The target is an alkaline proteinase inhibitor/outer membrane lipoprotein Omp19 domain-containing protein from Hansschlegelia, possibly just one domain of it.

Target sequence: MSMPALPEASDLAGQWTIAEGSRTCRLTLTTRPAGRDHAVEADRACLEQLGLGAVVAWRPASDGIGLAAAGGRTIAFLSRRPDGAHALSRPGRADLVLRRG

Starting antibody Fv (heavy chain H:, light chain L:, each numbered sequentially): VH: EVQLVQSGAEVKKPGSSVKVSCKASGYTFTSYFMNWVRQAPGQGLEWMGEILVSLDITFYAQKFQGRVTITADKSTSTAYMELSSLRSEDTAVYYCARNKIFPGGAEAMQYWGQGTTVTVSS VL: DIQMTQSPSSLSASVGDRVTITCRISENSDNYLAWYQQKPGKAPKLLIYAADNLADGVPSRFSGSGSGTDFTLTISSLQPEDFATYYCQHLYGDSWTFGQGTKLEIK

Predicted structure:
């Protein structure tokens, strides 16, 4: 059995949008270092409206994208879907959905 | 204009529990970590744990695992710290503190409550 | 486990002196090291974030330096209002840790 391939940060870097229902924020997944992770660029006030005010970094995983706070604390793991979107489901709330664009 | 206002002083007996509140205003309550830090008389600062309400995440210091419970009420923008099985050495001032995100993604405890004195005596 | 050693535990100095306080940690803390000042009966006040960045409203006589495992807080010209206890703080993984504190007494 082989391990799933880990995507390179450069494969996932670029302009994304994260949404909860109709609330959306532009997110840039950069390749710039943030500790052992990569920096996220976004409007902080917009992220606050989604409950993501603590997000400053990201990392690739074989099955998704982790969004992290300082120190590498992963606070949201968005699982890859067949259409290339990434999502986190939460009870009683709309999914957090991350898409290219 | 971030403000953190804590509940009043408490006197408790050994073996009981205490629940301290921290009411937040001036920011999106659910979107940032809220921390609890204590300080025994004449002693240093001691981190107890933190909560991020939007994603239902709690981290606890190992020393307090099993005795501390950190919760929050979104409707009142209030965080709570409950410490059980109190002992005399739990006598301390208990602070809530909210992290601030700084340029470059750094994080530090910029905003502090006024502190709540808990005295545990028989 | 992360070990933090803050030194000295206390010191006395005269107004105008240059004072240094050190914090040594067992793991790398590049963007996670902060310094706080605390006066008796008050909550801590942030002085320095990310090892060497001055927080808003903090006098320029305060500075931080260091990287990796060794960090220093410097007061370039000590003032009477600097009587306080100083704490370093580190974030590693999912845990915050404070140093033991340094009590600064003004002669």
């Amino acid at each position: 059995m082989s391990m799933p391939a880990l995507p390179e940060a450069s494969d996932l870097a670029g302009q994304w949008t994260i949404a909860e229902g109709s609330r959306t924020c532009r997110l840039t997944l950069t390749t710039r270092p943030a500790g052992r992770d990569h920096a996220v660029e976004a409007d902080r006030a917009c992220l606050e409206q989604l409950g993501l005010g603590a997000v400053v970094a990201w990392r690739p995983a074989s099955d998704g994208i982790g969004l992290a706070a300082a120190g590498g604390r992963t606070i949201a793991f968005l699982s890859r879907r067949p259409d290339g979107a990434h999502a986190l489901s939460r009870p009683g709330r709309a999914d957090l959905v991350l898409r290219r664009g | 204009e971030v403000q953190l206002v804590q509940s009043g002083a408490e006197v408790k007996k050994p073996g009981s529990s205490v629940k301290v509140s921290c009411k937040a205003s001036g920011y999106t309550f659910t979107s940032y970590f809220m921390n609890w830090v204590r300080q025994a008389p004449g002693q240093g600062l001691e981190w107890m744990g933190e909560i991020l309400v939007s994603l239902d995440i709690t981290f606890y210091a190992q020393k307090f695992q099993g005795r501390v419970t950190i919760t929050a009420d979104k409707s009142t923008s209030t965080a709570y710290m409950e410490l059980s099985s109190l002992r005399s050495e739990d006598t301390a001032v208990y602070y809530c503190a909210r992290n601030k995100i700084f340029p470059g993604g750094a994080e530090a405890m910029q905003y502090w409550g006024q502190g709540t004195t808990v005295t545990v005596s028989s | 486990d992360i070990q933090m050693t803050q030194s000295p535990s206390s010191l006395s100095a005269s107004v105008g002196d240059r004072v240094t306080i050190t914090c040594r940690i067992s793991e790398n803390s590049d963007n996670y090291l902060a310094w706080y000042q605390q006066k008796p009966g008050k909550a801590p006040k942030l002085l320095i974030y990310a090892a060497d960045n001055l927080a808003d409203g903090v006098p320029s006589r305060f500075s931080g330096s260091g990287s990796g495992t060794d960090f220093t807080l410097t007061i370039s010209s000590l003032q009477p209002e600097d009587f306080a206890t100083y704490y370093c703080q580190h974030l590693y993984g999912d845990s915050w840790t404070f140093g033991q504190g340094t009590k600064l007494e003004i002669k």

All structures and binding effects here are predictions from modelled interfaces, not measurements.

## Trial 1: H:S31→H

H:S31, in CDR-H1, hydrogen-bonds to the target backbone at E48, L52, G53 and A54 and rests against E48 and G51. What happens to binding in the H:S31→H variant?

Result: It likely goes down sharply, and the starting design remains the parent sequence. No reliable pose emerges. A rigid, polar ring may fit poorly against this stretch of backbone.

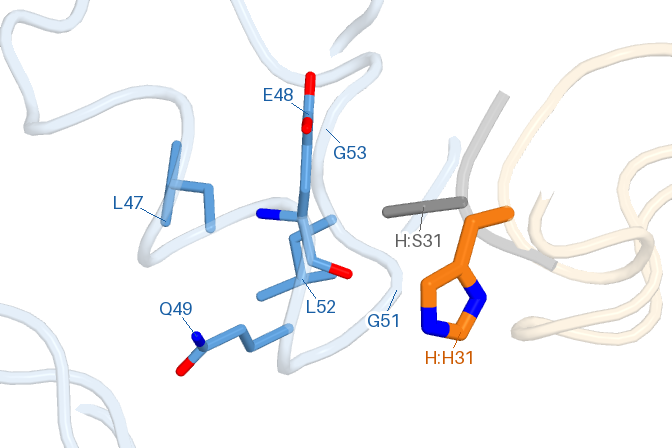
H:S31→H beside target E48, G51, L52 and G53, with the old side chain gray, the new one orange and the target blue. Dashes in these pictures mark polar contacts in a single prediction; the text counts only contacts that most of the models share.

## Trial 2: L:S29→I

L:S29, in CDR-L1, has no lasting contact with the target. What would you expect L:S29→I to do to binding, if anything?

Result: Probably strengthen it, so this becomes the parent sequence. Isoleucine makes no steady contact either, but H:T28 gains a hydrogen bond to target E48, and L:Y32 trades its contact with A70 for a hydrogen bond to the G35 backbone. The effect seems indirect, perhaps through loop shape.

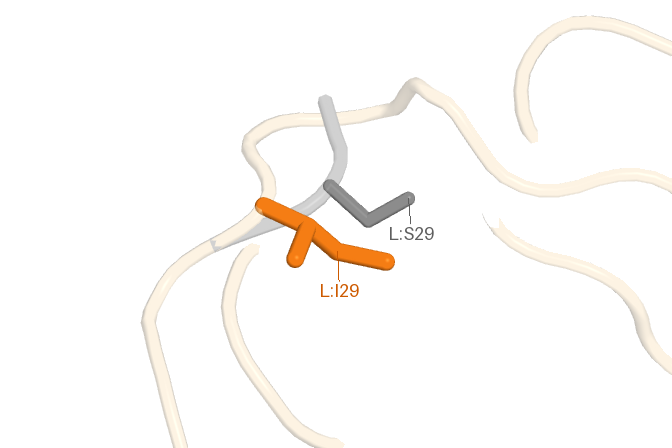
L:S29→I, with no target residue near enough to draw.

## Trial 3: H:F59→W/H:N99→R

H:F59, in CDR-H2, lies against target R73, which H:N99 in CDR-H3 only grazes. Should H:F59→W/H:N99→R be avoided?

Result: Yes, predicted binding drops steeply. The model cannot place the variant with confidence. Tryptophan may crowd R73, or the new arginine may repel it; the pair cannot tell us which.

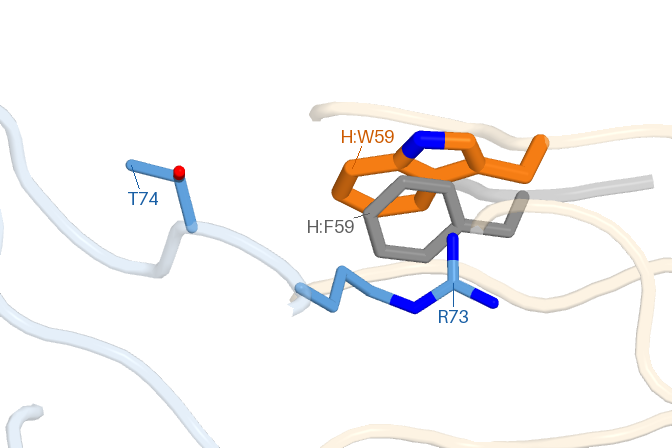
H:F59→W beside target R73 and T74.

## Trial 4: H:N99→K

The neutral H:N99 sits at the fringe of target R73. Will H:N99→K let the binder engage the target more strongly?

Result: No, far less strongly in the prediction, with no dependable pose. Both long, positive side chains tried here accompany a large loss, plausibly because they disturb the salt bridges that H:E50 and H:E107 make with R73.

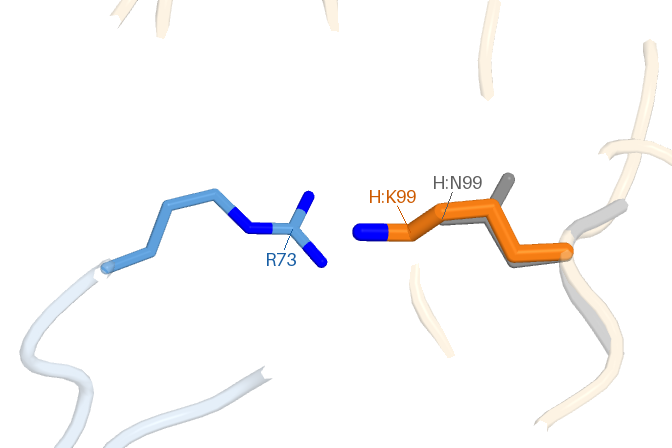
H:N99→K, overlaid on the earlier design's pose, near target R73.

## Trial 5: H:F33→I

H:F33, in CDR-H1, touches target A54, R73 and I75. What does H:F33→I do to binding?

Result: It is predicted to impair binding severely. No convincing complex forms. A flat ring can lie along an arginine while covering neighboring nonpolar groups, and the shorter, branched isoleucine probably cannot.

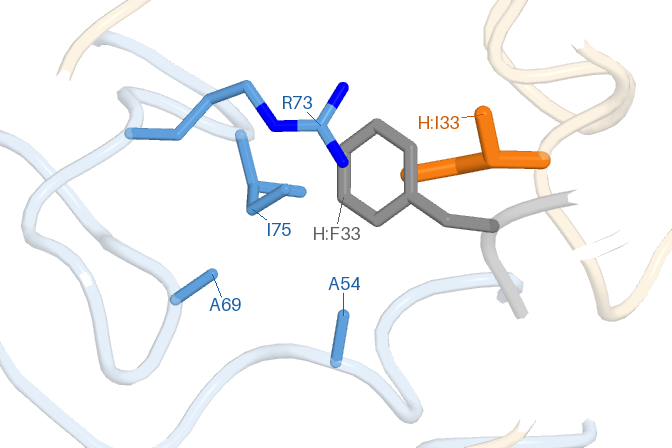
H:F33→I among target A54, A69, R73 and I75.

## Trial 6: L:G93→H

Consider L:G93→H, in CDR-L3, where glycine makes a backbone-to-backbone hydrogen bond with target G71. Does it raise, lower or preserve binding?

Result: It raises predicted binding and joins L:S29→I in the parent sequence. Histidine only brushes target R36, G71 and R73. H:S31 regains hydrogen bonds to the L52 and G53 backbone, while the H:T28 bond to E48 and the L:Y32 contacts with G35 disappear. A small shift of the whole binder may explain the gain.

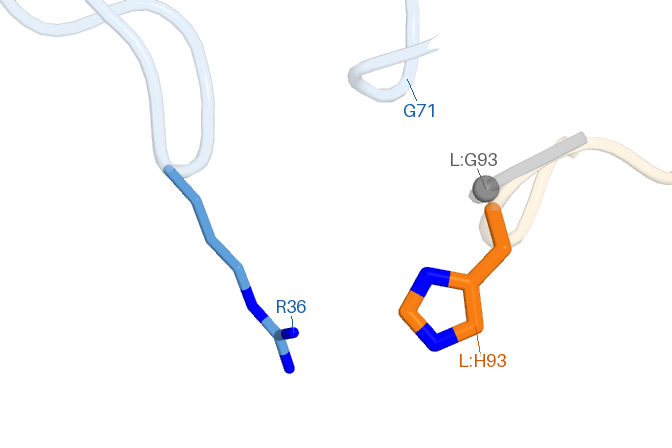
L:G93→H near target R36 and G71.

## Trial 7: H:F102→L

H:F102, in CDR-H3, makes no steady target contact. What happens to binding with H:F102→L?

Result: It likely falls a long way. Leucine also stays off the target, and the only new contact is between L:Y32 and target G35. The contacts do not explain the loss, though the ring may support CDR-H3.

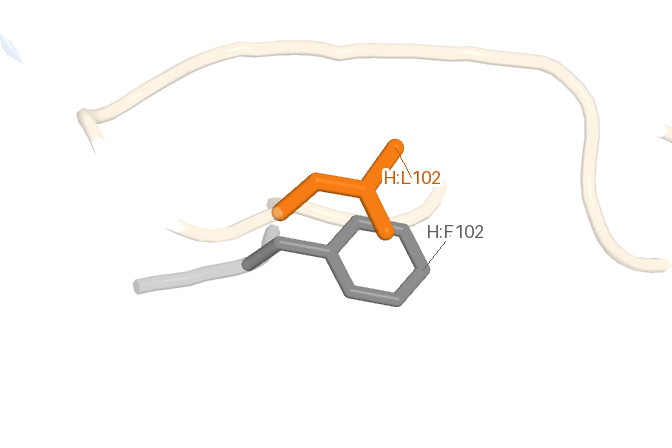
H:F102→L, with no target residue within drawing distance.

## Trial 8: H:Y32→F

H:Y32, in CDR-H1, hydrogen-bonds to target E48 and leans on E48 and G53. How would you expect H:Y32→F to affect binding?

Result: It probably weakens it greatly, leaving no trustworthy pose. Only the hydroxyl is removed, which suggests that its bond to E48 matters in this parent.

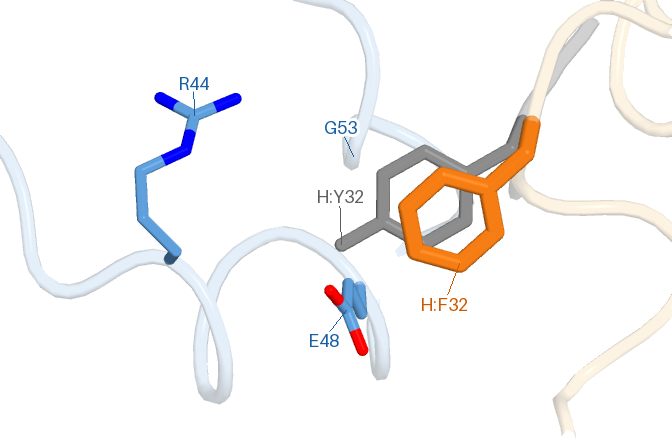
H:Y32→F beside target R44, E48 and G53.

## Trial 9: H:L52→F

H:L52, in CDR-H2, makes nonpolar contact with target I75. Should H:L52→F be avoided?

Result: Yes, modelled binding drops. The ring reaches target A54 as well as I75, and H:S54 gains a hydrogen bond to R90, but H:L55 leaves I75 for A76 and L88. Leucine's shape probably suits this cluster better, despite the ring's extra reach.

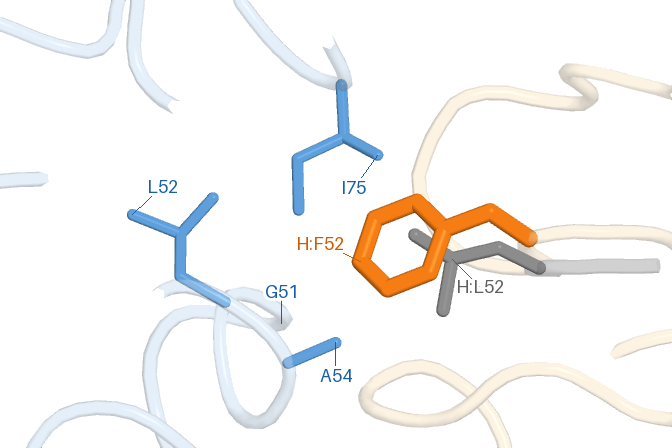
H:L52→F near target G51, L52, A54 and I75.

## Trial 10: L:Y32→F

L:Y32, in CDR-L1, rests on target G71. Will L:Y32→F make the binder hold on more strongly?

Result: No, about as strongly by prediction, so the parent keeps tyrosine. Phenylalanine covers G71 too. Here the ring appears to do the work, and the hydroxyl seems dispensable.

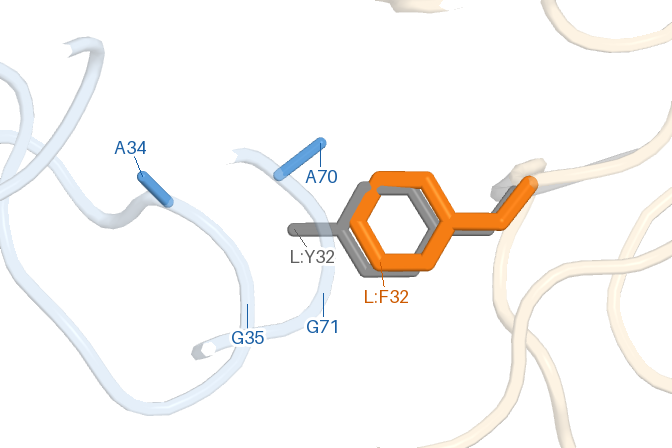
L:Y32→F near target G35, A70 and G71.

## Trial 11: H:S31→R/H:I57→Q

H:S31 touches target E48 and G51 and bonds to the L52, G53 and A54 backbone, while H:I57, in CDR-H2, contacts I75. What does H:S31→R/H:I57→Q do to binding?

Result: It is expected to impair binding badly, and the pose becomes uncertain. Arginine may be hard to accommodate against the backbone even with E48 nearby, and polar glutamine is a doubtful partner for I75. Either could be responsible.

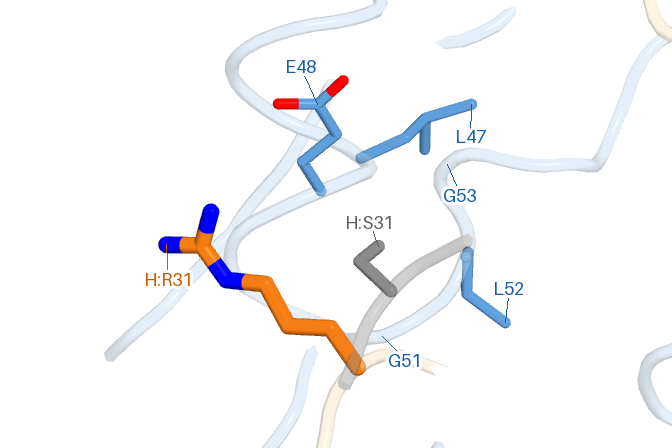
H:S31→R beside target E48, G51, L52 and G53.

## Trial 12: H:S31→K/H:Y32→F

Consider H:S31→K/H:Y32→F, which replaces both the serine bonded to the target backbone and the tyrosine bonded to target E48. Does binding rise, fall or hold?

Result: It falls heavily in the model, with no settled pose. H:Y32→F alone already causes a large predicted loss, so we learn only that lysine does not rescue it.

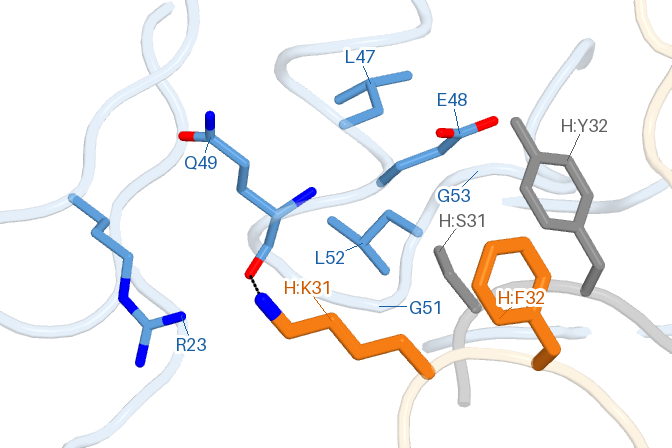
H:S31→K/H:Y32→F around target E48, Q49, G51 and G53.

## Trial 13: H:L52→F/L:D30→H

H:L52 sits against target I75, and L:D30, in CDR-L1, just skims target G35. What happens to binding in the H:L52→F/L:D30→H variant?

Result: It likely goes down markedly. Phenylalanine again touches A54 and I75, histidine settles on G35, H:L55 reaches A76 and L:W96 meets R73. The loss exceeds that of H:L52→F alone, so L:D30→H seems to add a cost that these contacts do not explain.

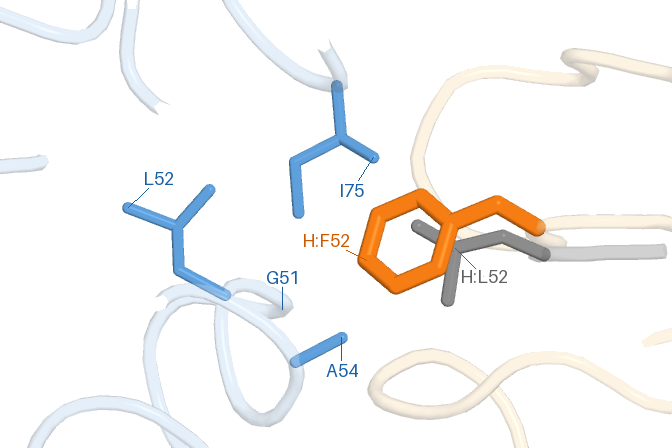
H:L52→F near target A54 and I75.

## Trial 14: H:L52→M

The branched side chain of H:L52 meets target I75. What would you expect from H:L52→M?

Result: Probably much weaker binding, with no reliable placement on the target. Neither flexible methionine nor bulky phenylalanine matches leucine, suggesting that shape matters here beyond hydrophobicity.

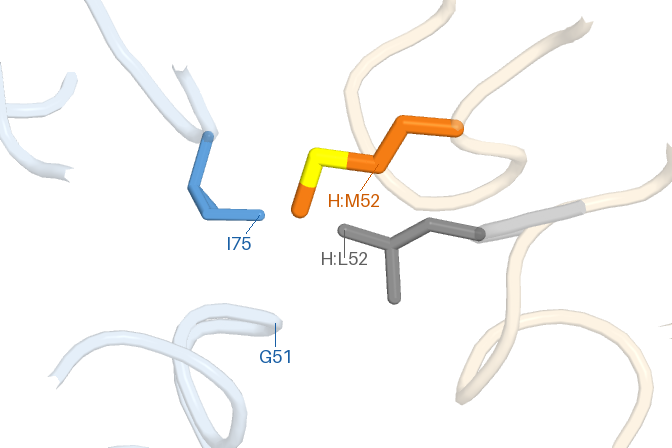
H:L52→M near target G51 and I75.

## Trial 15: H:S31→L/H:I57→V

H:S31 contacts target E48 and G51 and hydrogen-bonds along the L52–A54 backbone, while H:I57 touches I75. Should H:S31→L/H:I57→V be avoided?

Result: No, it boosts predicted binding, and both substitutions enter the parent sequence. Leucine gives up the hydrogen bonds and lies against target Q49 and G51, while valine keeps I75. H:I101 gains contact with E48 and G53 as H:Y32 stops packing there, H:F33 loses A54, and the H:S54 backbone bonds to R90. Nonpolar packing may replace serine's bonds in a way histidine cannot, but neither substitution is tested alone.

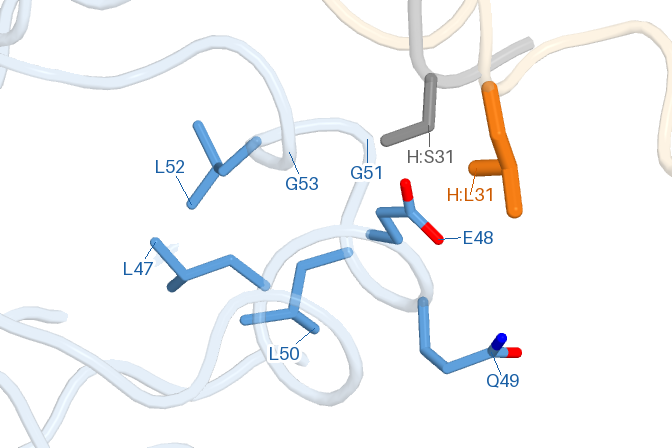
H:S31→L beside target E48, Q49 and G51.

## Trial 16: L:L91→F

L:L91, in CDR-L3, fits against target A70, G71 and R73. Will L:L91→F strengthen the interaction?

Result: No, predicted binding is far weaker, and the parent stands. The ring keeps A70 and R73 but loses G71, although L:H93 gains a backbone hydrogen bond there. H:V57 loses I75 and H:I101 loses A54, suggesting that the added bulk tilts the binder.

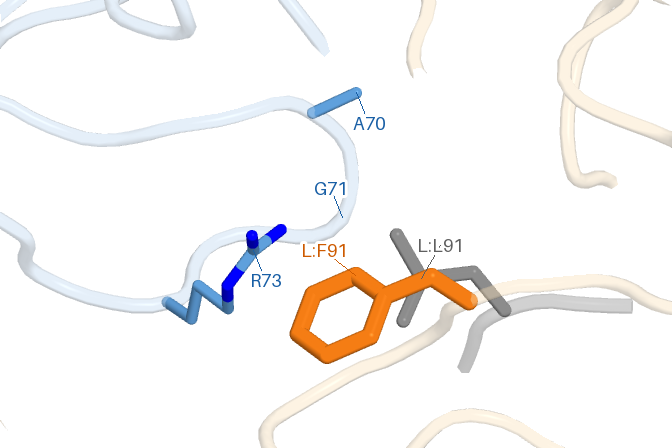
L:L91→F beside target A70, G71 and R73.

## What the target wants

The best design carries H:S31→L/H:I57→V/L:S29→I/L:G93→H. It is predicted to bind far better than the start, with a confidently modelled interface.

Final sequence: VH: EVQLVQSGAEVKKPGSSVKVSCKASGYTFTLYFMNWVRQAPGQGLEWMGEILVSLDVTFYAQKFQGRVTITADKSTSTAYMELSSLRSEDTAVYYCARNKIFPGGAEAMQYWGQGTTVTVSS VL: DIQMTQSPSSLSASVGDRVTITCRISENIDNYLAWYQQKPGKAPKLLIYAADNLADGVPSRFSGSGSGTDFTLTISSLQPEDFATYYCQHLYHDSWTFGQGTKLEIK

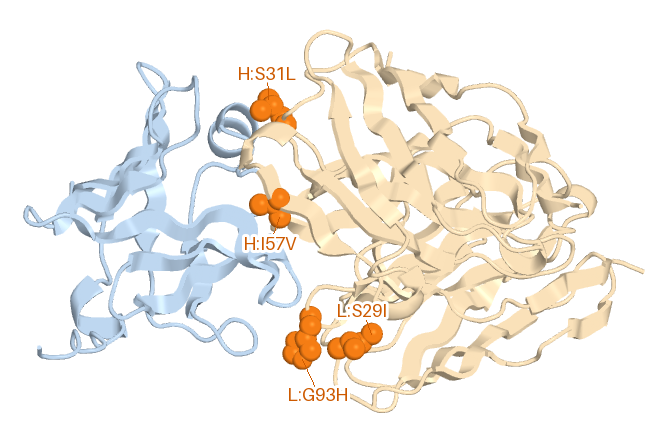
The final complex, with the target pale blue, the binder pale orange and the substituted side chains as orange spheres.

The predictions favor surrounding target R73 with the acids H:E50 and H:E107 and the rings of H:F33 and H:F59. Target I75 takes nonpolar partners: H:F33, H:L52, H:L55 and H:V57. The A70–G71 surface suits leucine at L:91 and a ring at L:32.

Around target E48–A54, the favored packing comes from H:L31 and H:I101, while the H:S54 backbone bonds to target R90 and R93. L:I29 and L:H93 appear to help with little or no direct contact.

The predictions disfavor positive charge at H:99, histidine at H:31, isoleucine at H:33, phenylalanine or methionine at H:52, and phenylalanine at L:91. Arginine and lysine at H:31 are suspect, though tried only alongside other substitutions. H:Y32 and H:F102 seem best kept: neither is a steady contact in the final model, yet substituting either in an earlier parent carries a large predicted cost.